# A helical minibinder against ribosomal protein bL9

## The starting interface

The target was large ribosomal subunit protein bL9 from Salinispora arenicola, possibly a single domain of it.

Target sequence: MKIILTQEVSGLGAPGDIVEVKNGYGRNYLLPQGFAIAWTKGAEKQVTLIKRARSAREIRDLGHANEVKGQLEGLKVTLKARAGDGGRLFGSVTAAEIVAAVKAAGGPTLDRRRLELPSHIKSIGSYPVRIKLHPEVTAAFDLSVVQG

Starting binder: SEEEIMERIIERIEEEFEIFDRKYEDYMERIGEVSEAEVQSIYKTFDKIIDLAEELFIRALKSGGAGEELKRVARRFDRVVEKFQEFKKELRAQ

Predicted starting complex, target first:
């Protein structure tokens, strides 16, 4: 049977999606639970309205990612660490420390799980750091690790 | 009732449309002087409008539609989206 979703259903779709399902699944679960309505040609106008709202949300999300990218690319990020005589750190720099350094520099709050480091940072120096903010938006900034 | 809920959503989104339009007009006239707090303020209003519009349109789908009021809200919603995109474009040009 052909139905229109009225809420998110994992593995099936989002509000406004038109999907074909087995009759028992539609009649005994989706429709009674209020997760969908039966498809009609007259409902297509309302489906279009729901899709307009979803598209506006995607525009907002992409716009937000680009703003964060602009903030990061204009930022000088310095992280003070303890190092030995040869510039080797007593430990390595963690993603959590980088997130804290970005915030301390006046930057945005980042998700440390999205940081992409070239390797473990174990010495004083400048290192490129990347972060994936959105499937279409990746930002990069230089991290200066200095003797604190 | 469902009709009362939808009418309350319509009233609320129309209020947010007016708030958005006032911020848009003000900020566009002084685009180079808009603060970060003001940028966040109009973004928040836009987010509320999206949430209200989605809820309204889903409820209209479940109830079989809402005629001319729904069409009016949909047209204003489209204009708000266009203005928001123009605001972002002008803000980046600074």
């Amino acid at each position: 049977m052909k139905i229109i979703l009225t809420q998110e259903v994992s593995g099936l779709g989002a509000p406004g999606d038109i999907v074909e399902v087995k009759n028992g699944y539609g009649r005994n679960y989706l429709l009674p639970q209020g997760f969908a309505i039966a498809w009609t040609k007259g409902a297509e106008k309302q489906v279009t309205l729901i899709k307009r709202a979803r598209s506006a949300r995607e525009i907002r999300d992409l716009g937000h990612a680009n703003e964060v990218k602009g903030q990061l690319e204009g930022l000088k990020v310095t992280l003070k660490a303890r190092a030995g005589d040869g510039g080797r750190l007593f430990g390595s720099v963690t993603a959590a420390e980088i997130v804290a350094a970005v915030k301390a520099a006046g930057g945005p709050t980042l998700d440390r799980r999205r940081l992409e480091l070239p390797s473990h940072i174990k010495s004083i120096g400048s290192y490129p750091v990347r972060i994936k903010l959105h499937p279409e938006v990746t930002a990069a900034f230089d991290l200066s690790v200095v003797q604190g | 009732s469902e009709e009362e809920i939808m009418e309350r959503i319509i009233e609320r989104i129309e209020e947010e449309f007016e708030i958005f339009d006032r911020k848009y007009e003000d900020y566009m006239e002084r685009i180079g002087e808009v603060s970060e707090a003001e940028v966040q303020s109009i973004y928040k209003t836009f987010d509320k409008i999206i949430d209200l519009a989605e809820e309204l349109f889903i409820r209209a789908l479940k109830s079989g539609g809402a005629g001319e009021e729904l069409k009016r809200v949909a047209r204003r919603f489209d204009r708000v989206v266009e203005k928001f995109q123009e605001f972002k474009k002008e803000l980046r040009a600074q």

All structures and outcomes here are unverified predictions from a structural model, not measurements.

The 94-residue binder laid its helices 2 and 3 along a long target helix. At one end, binder Phe57, Ile58 and Leu61 covered a hydrophobic patch around target Ile50. In the middle, binder carboxylates paired with target Arg52, Arg57 and Arg60. At the other end, binder Tyr43 hydrogen-bonded to target Glu67.

## Along the target helix

The first trial, F57D+A74M, was predicted to bind far worse than the starting design. Binder Asp57 still lay against target Leu49 and Ile50, and the new Met74 reached that leucine, but binder Ile58 and Leu61 lost packing. Burying a carboxylate among hydrocarbon side chains was a plausible cause, although the mutations were not separated.

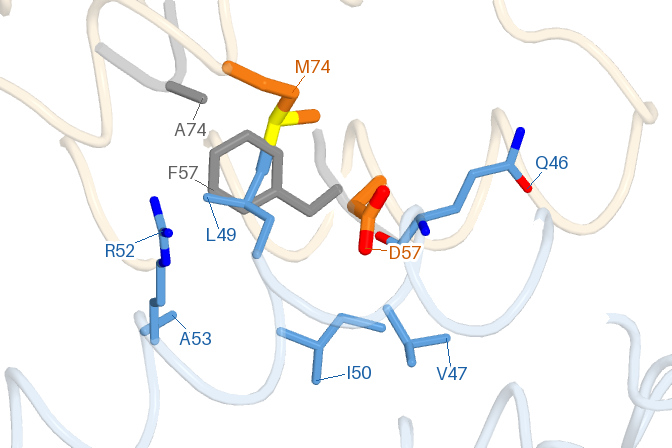
F57D+A74M near target Leu49, Ile50 and Ala53, with old side chains gray, new ones orange and target residues blue. Here and below, any dashes link polar atoms that lie close in one sampled model; the text goes by what most predictions agree on, which may be fewer bonds.

The sequence containing Y43F+D51N bound more tightly in the model. Without its hydroxyl, binder residue 43 gave up the hydrogen bond to target Glu67 and settled against target Gly63 and His64, where glycine leaves room for a ring. Binder Asn51 replaced a salt bridge to target Arg57 with a hydrogen bond. Either change could have helped, and the pair became the current lead.

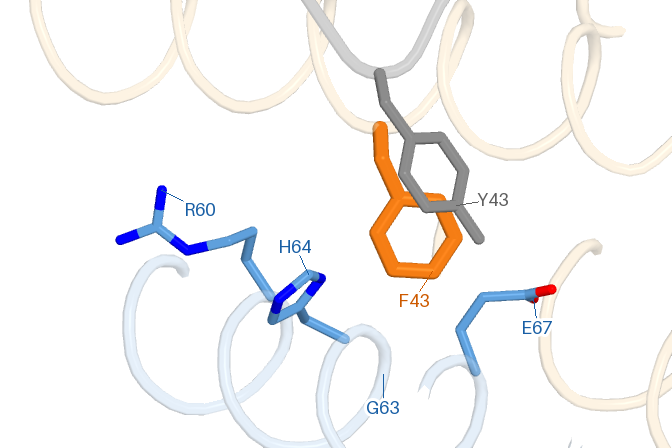
Y43F beside target Gly63, His64 and Glu67.

With K62Q+L70F, the predicted hold on the target loosened. Binder Gln62 still touched target Thr6, and binder Phe70 met target Leu49 as leucine had. A backbone hydrogen bond from binder Gly65 to target Gln46 disappeared, perhaps reflecting a local shift that could not be assigned to either mutation.

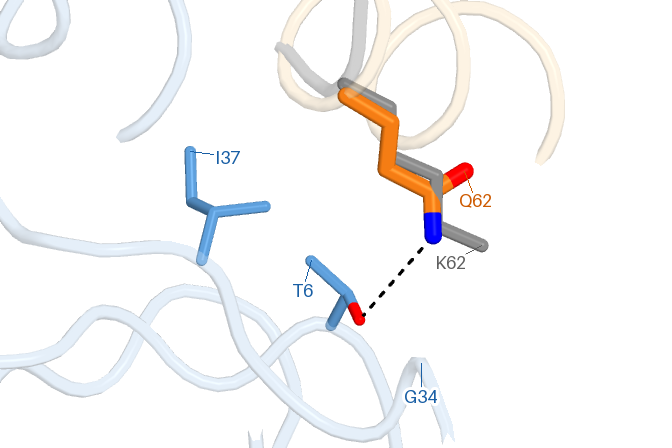
K62Q near target Thr6, Gly34 and Ile37.

Under F46I+I50P, computed affinity fell steeply. Binder Ile46 kept the contact with target Arg60, while Pro50 retained target Ala56 and Arg57 but no longer reached Arg60. Contacts also came and went at distant positions. Proline lacks the amide hydrogen that a helix needs, so distortion of helix 2 was a reasonable suspicion.

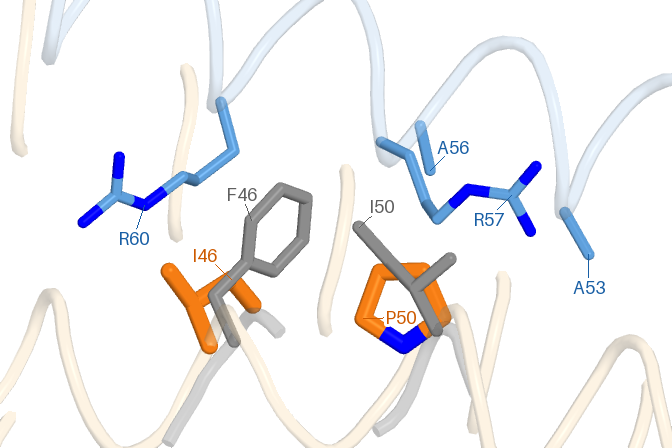
F46I+I50P facing target Ala56, Arg57 and Arg60.

## Around the target's arginines

F46M+E54D pushed predicted binding sharply downward. Binder Met46 made no lasting contact where phenylalanine had rested on target Arg60. Binder Asp54, shorter than glutamate, lost the salt bridge to target Arg57 and only grazed the surface. Aspartate also favors helices less and may have unsettled this stretch, but the trial could not apportion the loss.

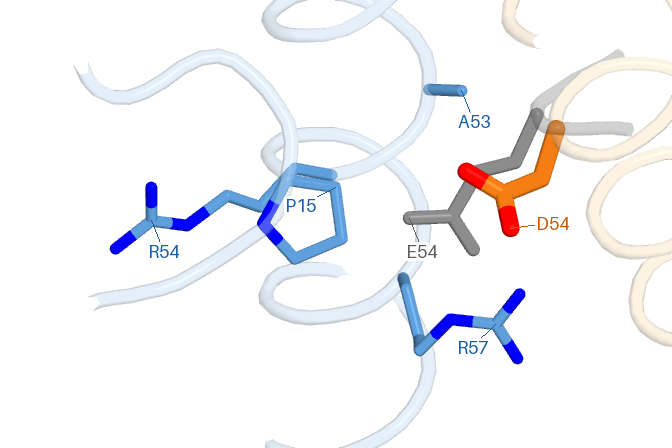
E54D near target Ala53, Arg54 and Arg57.

The F57W variant's affinity was estimated to be close to that of the current lead. Binder Trp57 preserved the packing on target Leu49 and Ile50 and added Ala53. The patch apparently accepted a larger aromatic ring without rewarding it, and phenylalanine stayed.

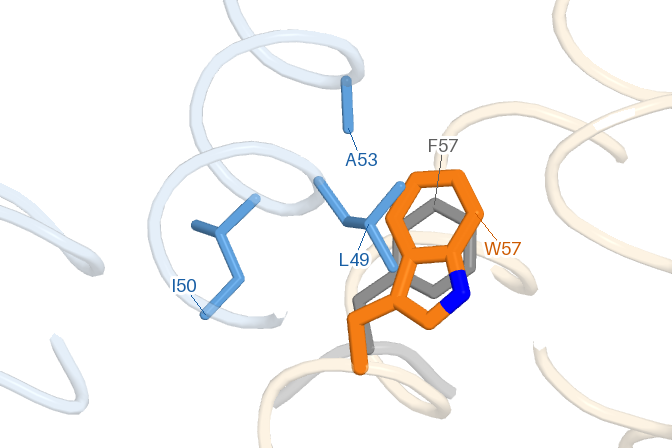
F57W against target Leu49, Ile50 and Ala53.

According to the prediction, D78N bound worse than the current lead. Binder Asp78 had formed a salt bridge with target Arg52, whereas asparagine merely rested against it. Because the two side chains are nearly the same size, this single mutation suggested that the negative charge mattered.

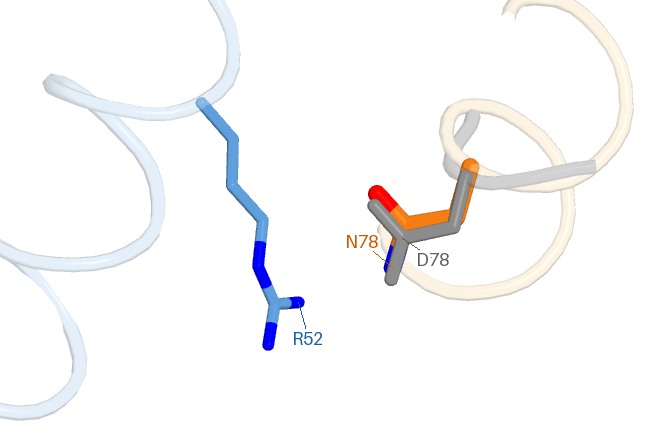
D78N beside target Arg52.

The sequence containing E36M+F46P was modelled as binding much more loosely. Binder Glu36 had hydrogen-bonded to target Gln71 and Phe46 had covered target Arg60, but neither replacement kept a stable contact. Binder Phe84 and Lys88 also let go of target Ile59. A proline within helix 2 may have disturbed this whole end, though its effect was not isolated.

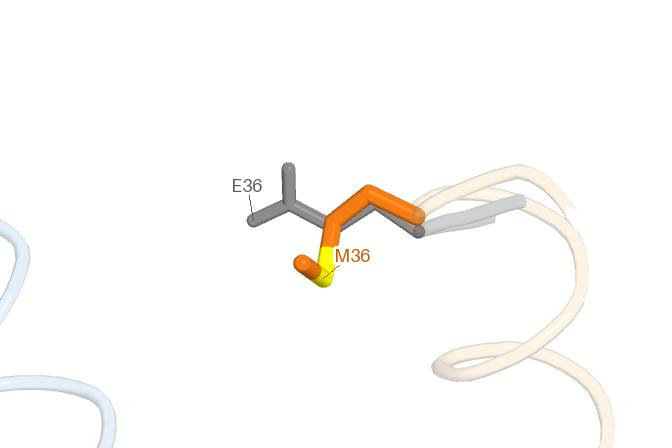
E36M, with the old binder overlaid on the new pose and no target residue close enough to draw.

## The center and rim of the interface

With E54L+L91R, the computed hold tightened. Binder Leu54 traded the salt bridge to target Arg57 for packing on target Ala53, which binder Phe57 now also touched. Binder Arg91 formed a salt bridge with target Glu67, where leucine had made no consistent contact. Both a wider hydrophobic patch and a new charge pair could have contributed, and the two mutations entered the current lead together.

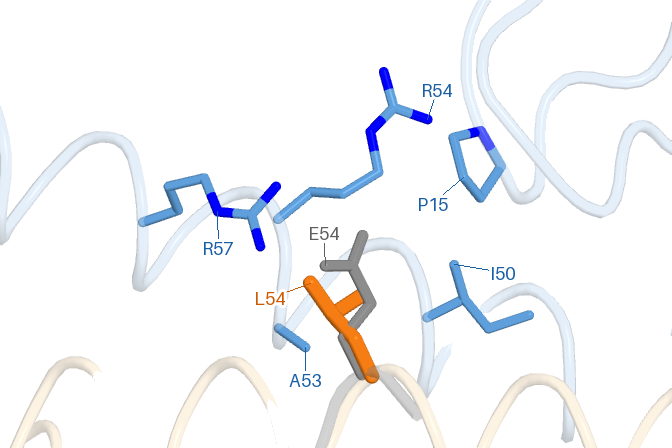
E54L near target Ile50, Ala53 and Arg57.

Under Q40D, predicted affinity hardly moved. Binder residue 40 only brushed target Gln71 as either glutamine or aspartate, probably leaving the new charge in solvent. Binder Asp47 gained packing on target Arg60 without evident benefit, and the mutation was not kept.

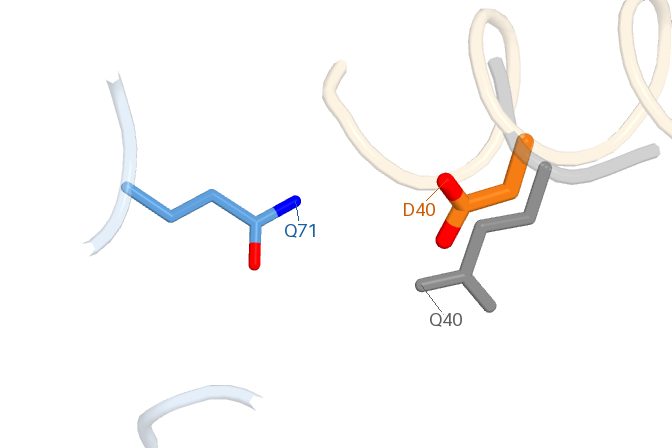
Q40D near target Gln71.

A60S+K62E likewise left modelled binding about where it was. Binder Ser60, like alanine, scarcely reached target Gln46, while binder Glu62 added a hydrogen bond to target Thr6. An exposed hydrogen bond competes with water, which may explain the lack of gain. Neither mutation was retained.

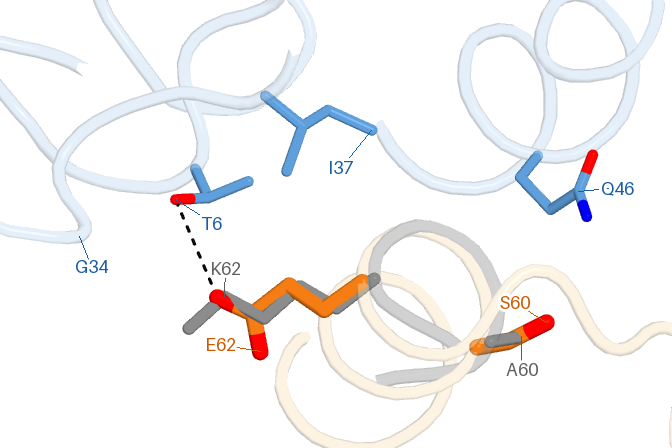
A60S+K62E near target Thr6, Ile37 and Gln46.

The F77Y variant's affinity was estimated to be lower than that of the current lead. Binder Phe77 had covered target Ala53 and Ala56, but tyrosine kept only Ala53, and binder Phe57 slipped off target Ile50. The added hydroxyl probably fitted poorly against this close, nonpolar surface.

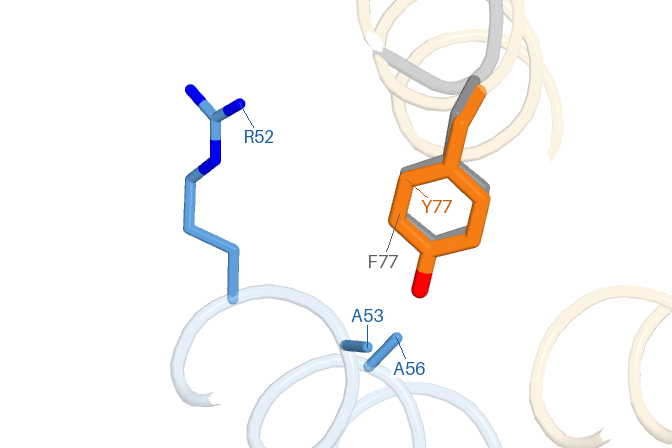
F77Y facing target Arg52, Ala53 and Ala56.

According to the prediction, Q40N bound much as the current lead did. The shorter amide again only skimmed target Gln71, and binder Arg91 lost its packing on target Glu67 at no clear cost. Binder position 40 appeared tolerant of polar substitutions and remained glutamine.

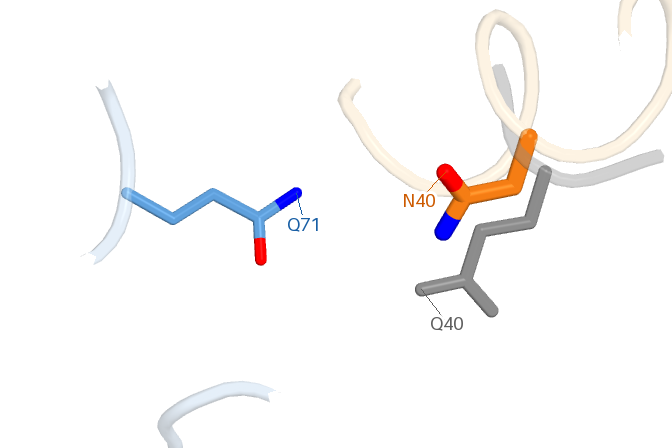
Q40N near target Gln71.

## Target Arg60 and the periphery

The sequence containing F46M alone was predicted to bind more tightly and became the current lead. Binder Met46 packed on target Arg60, as phenylalanine had. Binder Phe43 gained a backbone hydrogen bond to that arginine, and binder Asp47 moved its salt bridge from target Arg60 to Arg57. Flexible methionine may have allowed this rearrangement. The same mutation had fared badly alongside E54D, before Leu54 and Arg91 were present, so the earlier loss probably reflected its partner or its background.

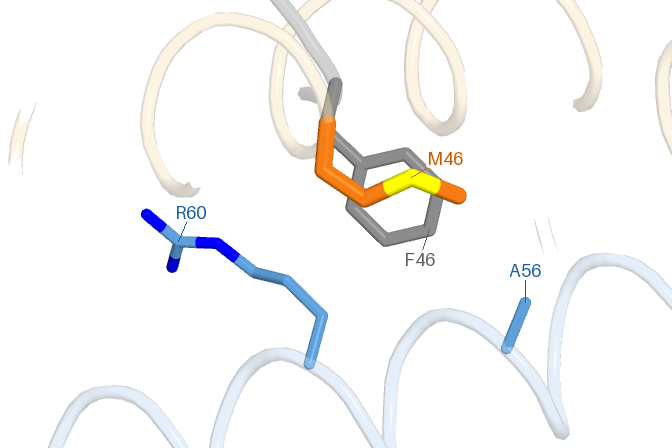
F46M beside target Ala56 and Arg60.

With E69A, the predicted hold was essentially unchanged. Neither glutamate nor alanine at this binder position engaged the target steadily, consistent with a site outside the interface. Glutamate stayed.

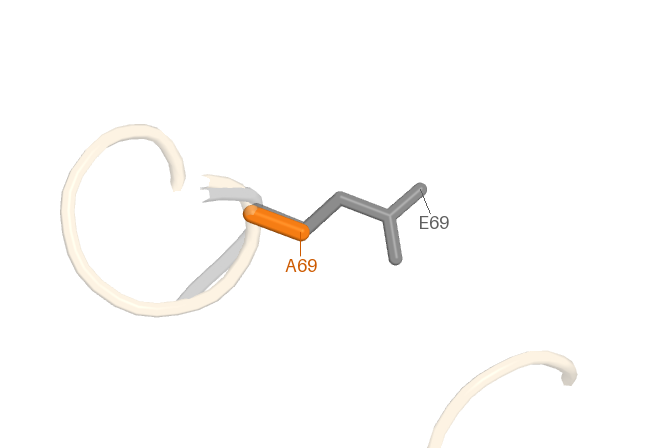
E69A, with no target residue close enough to draw.

Under E18D+E36Q, computed affinity stayed about level. Binder residue 18, on helix 1, made no lasting target contact in either form. Binder Gln36 kept the packing on target Gln71 and removed a negative charge near target Glu67, but that repulsion had apparently been mild. The pair was not adopted.

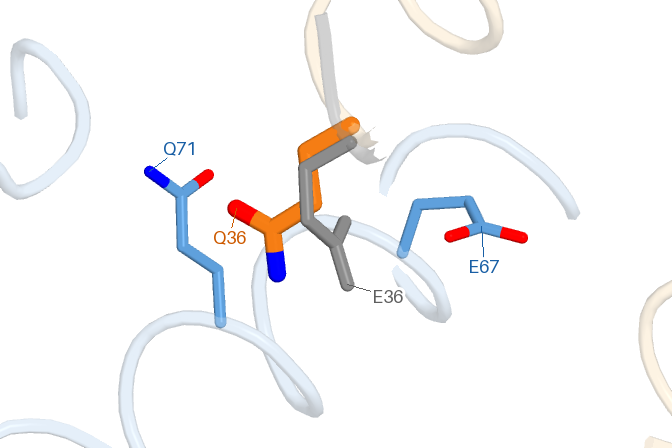
E36Q near target Glu67 and Gln71.

## What the target wants from a binder

The best design carried Y43F, F46M, D51N, E54L and L91R. It was predicted to bind far better than the starting design, with a confidently modelled interface.

Final binder: SEEEIMERIIERIEEEFEIFDRKYEDYMERIGEVSEAEVQSIFKTMDKIINLALELFIRALKSGGAGEELKRVARRFDRVVEKFQEFKKERRAQ

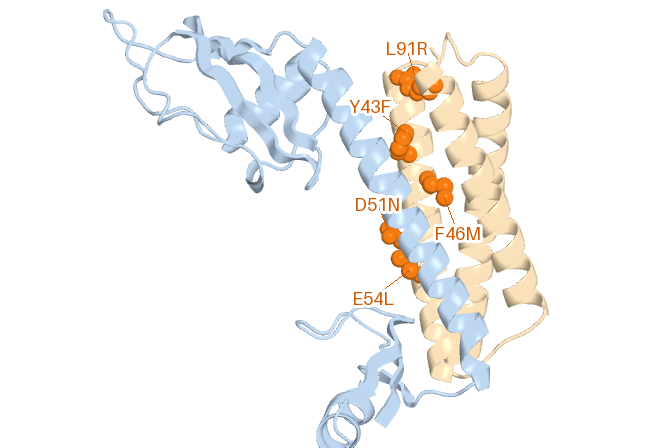
The final complex, with the target pale blue, the binder pale orange and side chains that differ from the start as orange spheres.

The predictions favor continuous nonpolar cover over target Leu49, Ile50, Ala53 and Ala56, supplied by binder Ile50, Leu54, Phe57, Ile58, Leu61 and Phe77. Binder position 57 accepted either phenylalanine or tryptophan, whereas position 77 preferred phenylalanine to tyrosine. Farther along, the favored arrangement put flexible binder Met46 on target Arg60 and binder Phe43 over target Gly63 and His64.

Charge mattered selectively. The clearest case was binder Asp78 opposite target Arg52. The best design also paired binder Arg91 with target Glu67, and binder Asp47 and Asn51 with target Arg57, though none of these was tested alone.

The predictions argue against proline within helix 2 and aspartate at binder positions 54 and 57, with the caveat that each came with a second mutation. Changes at the periphery, such as at binder positions 18, 40 and 69, offered little predicted gain.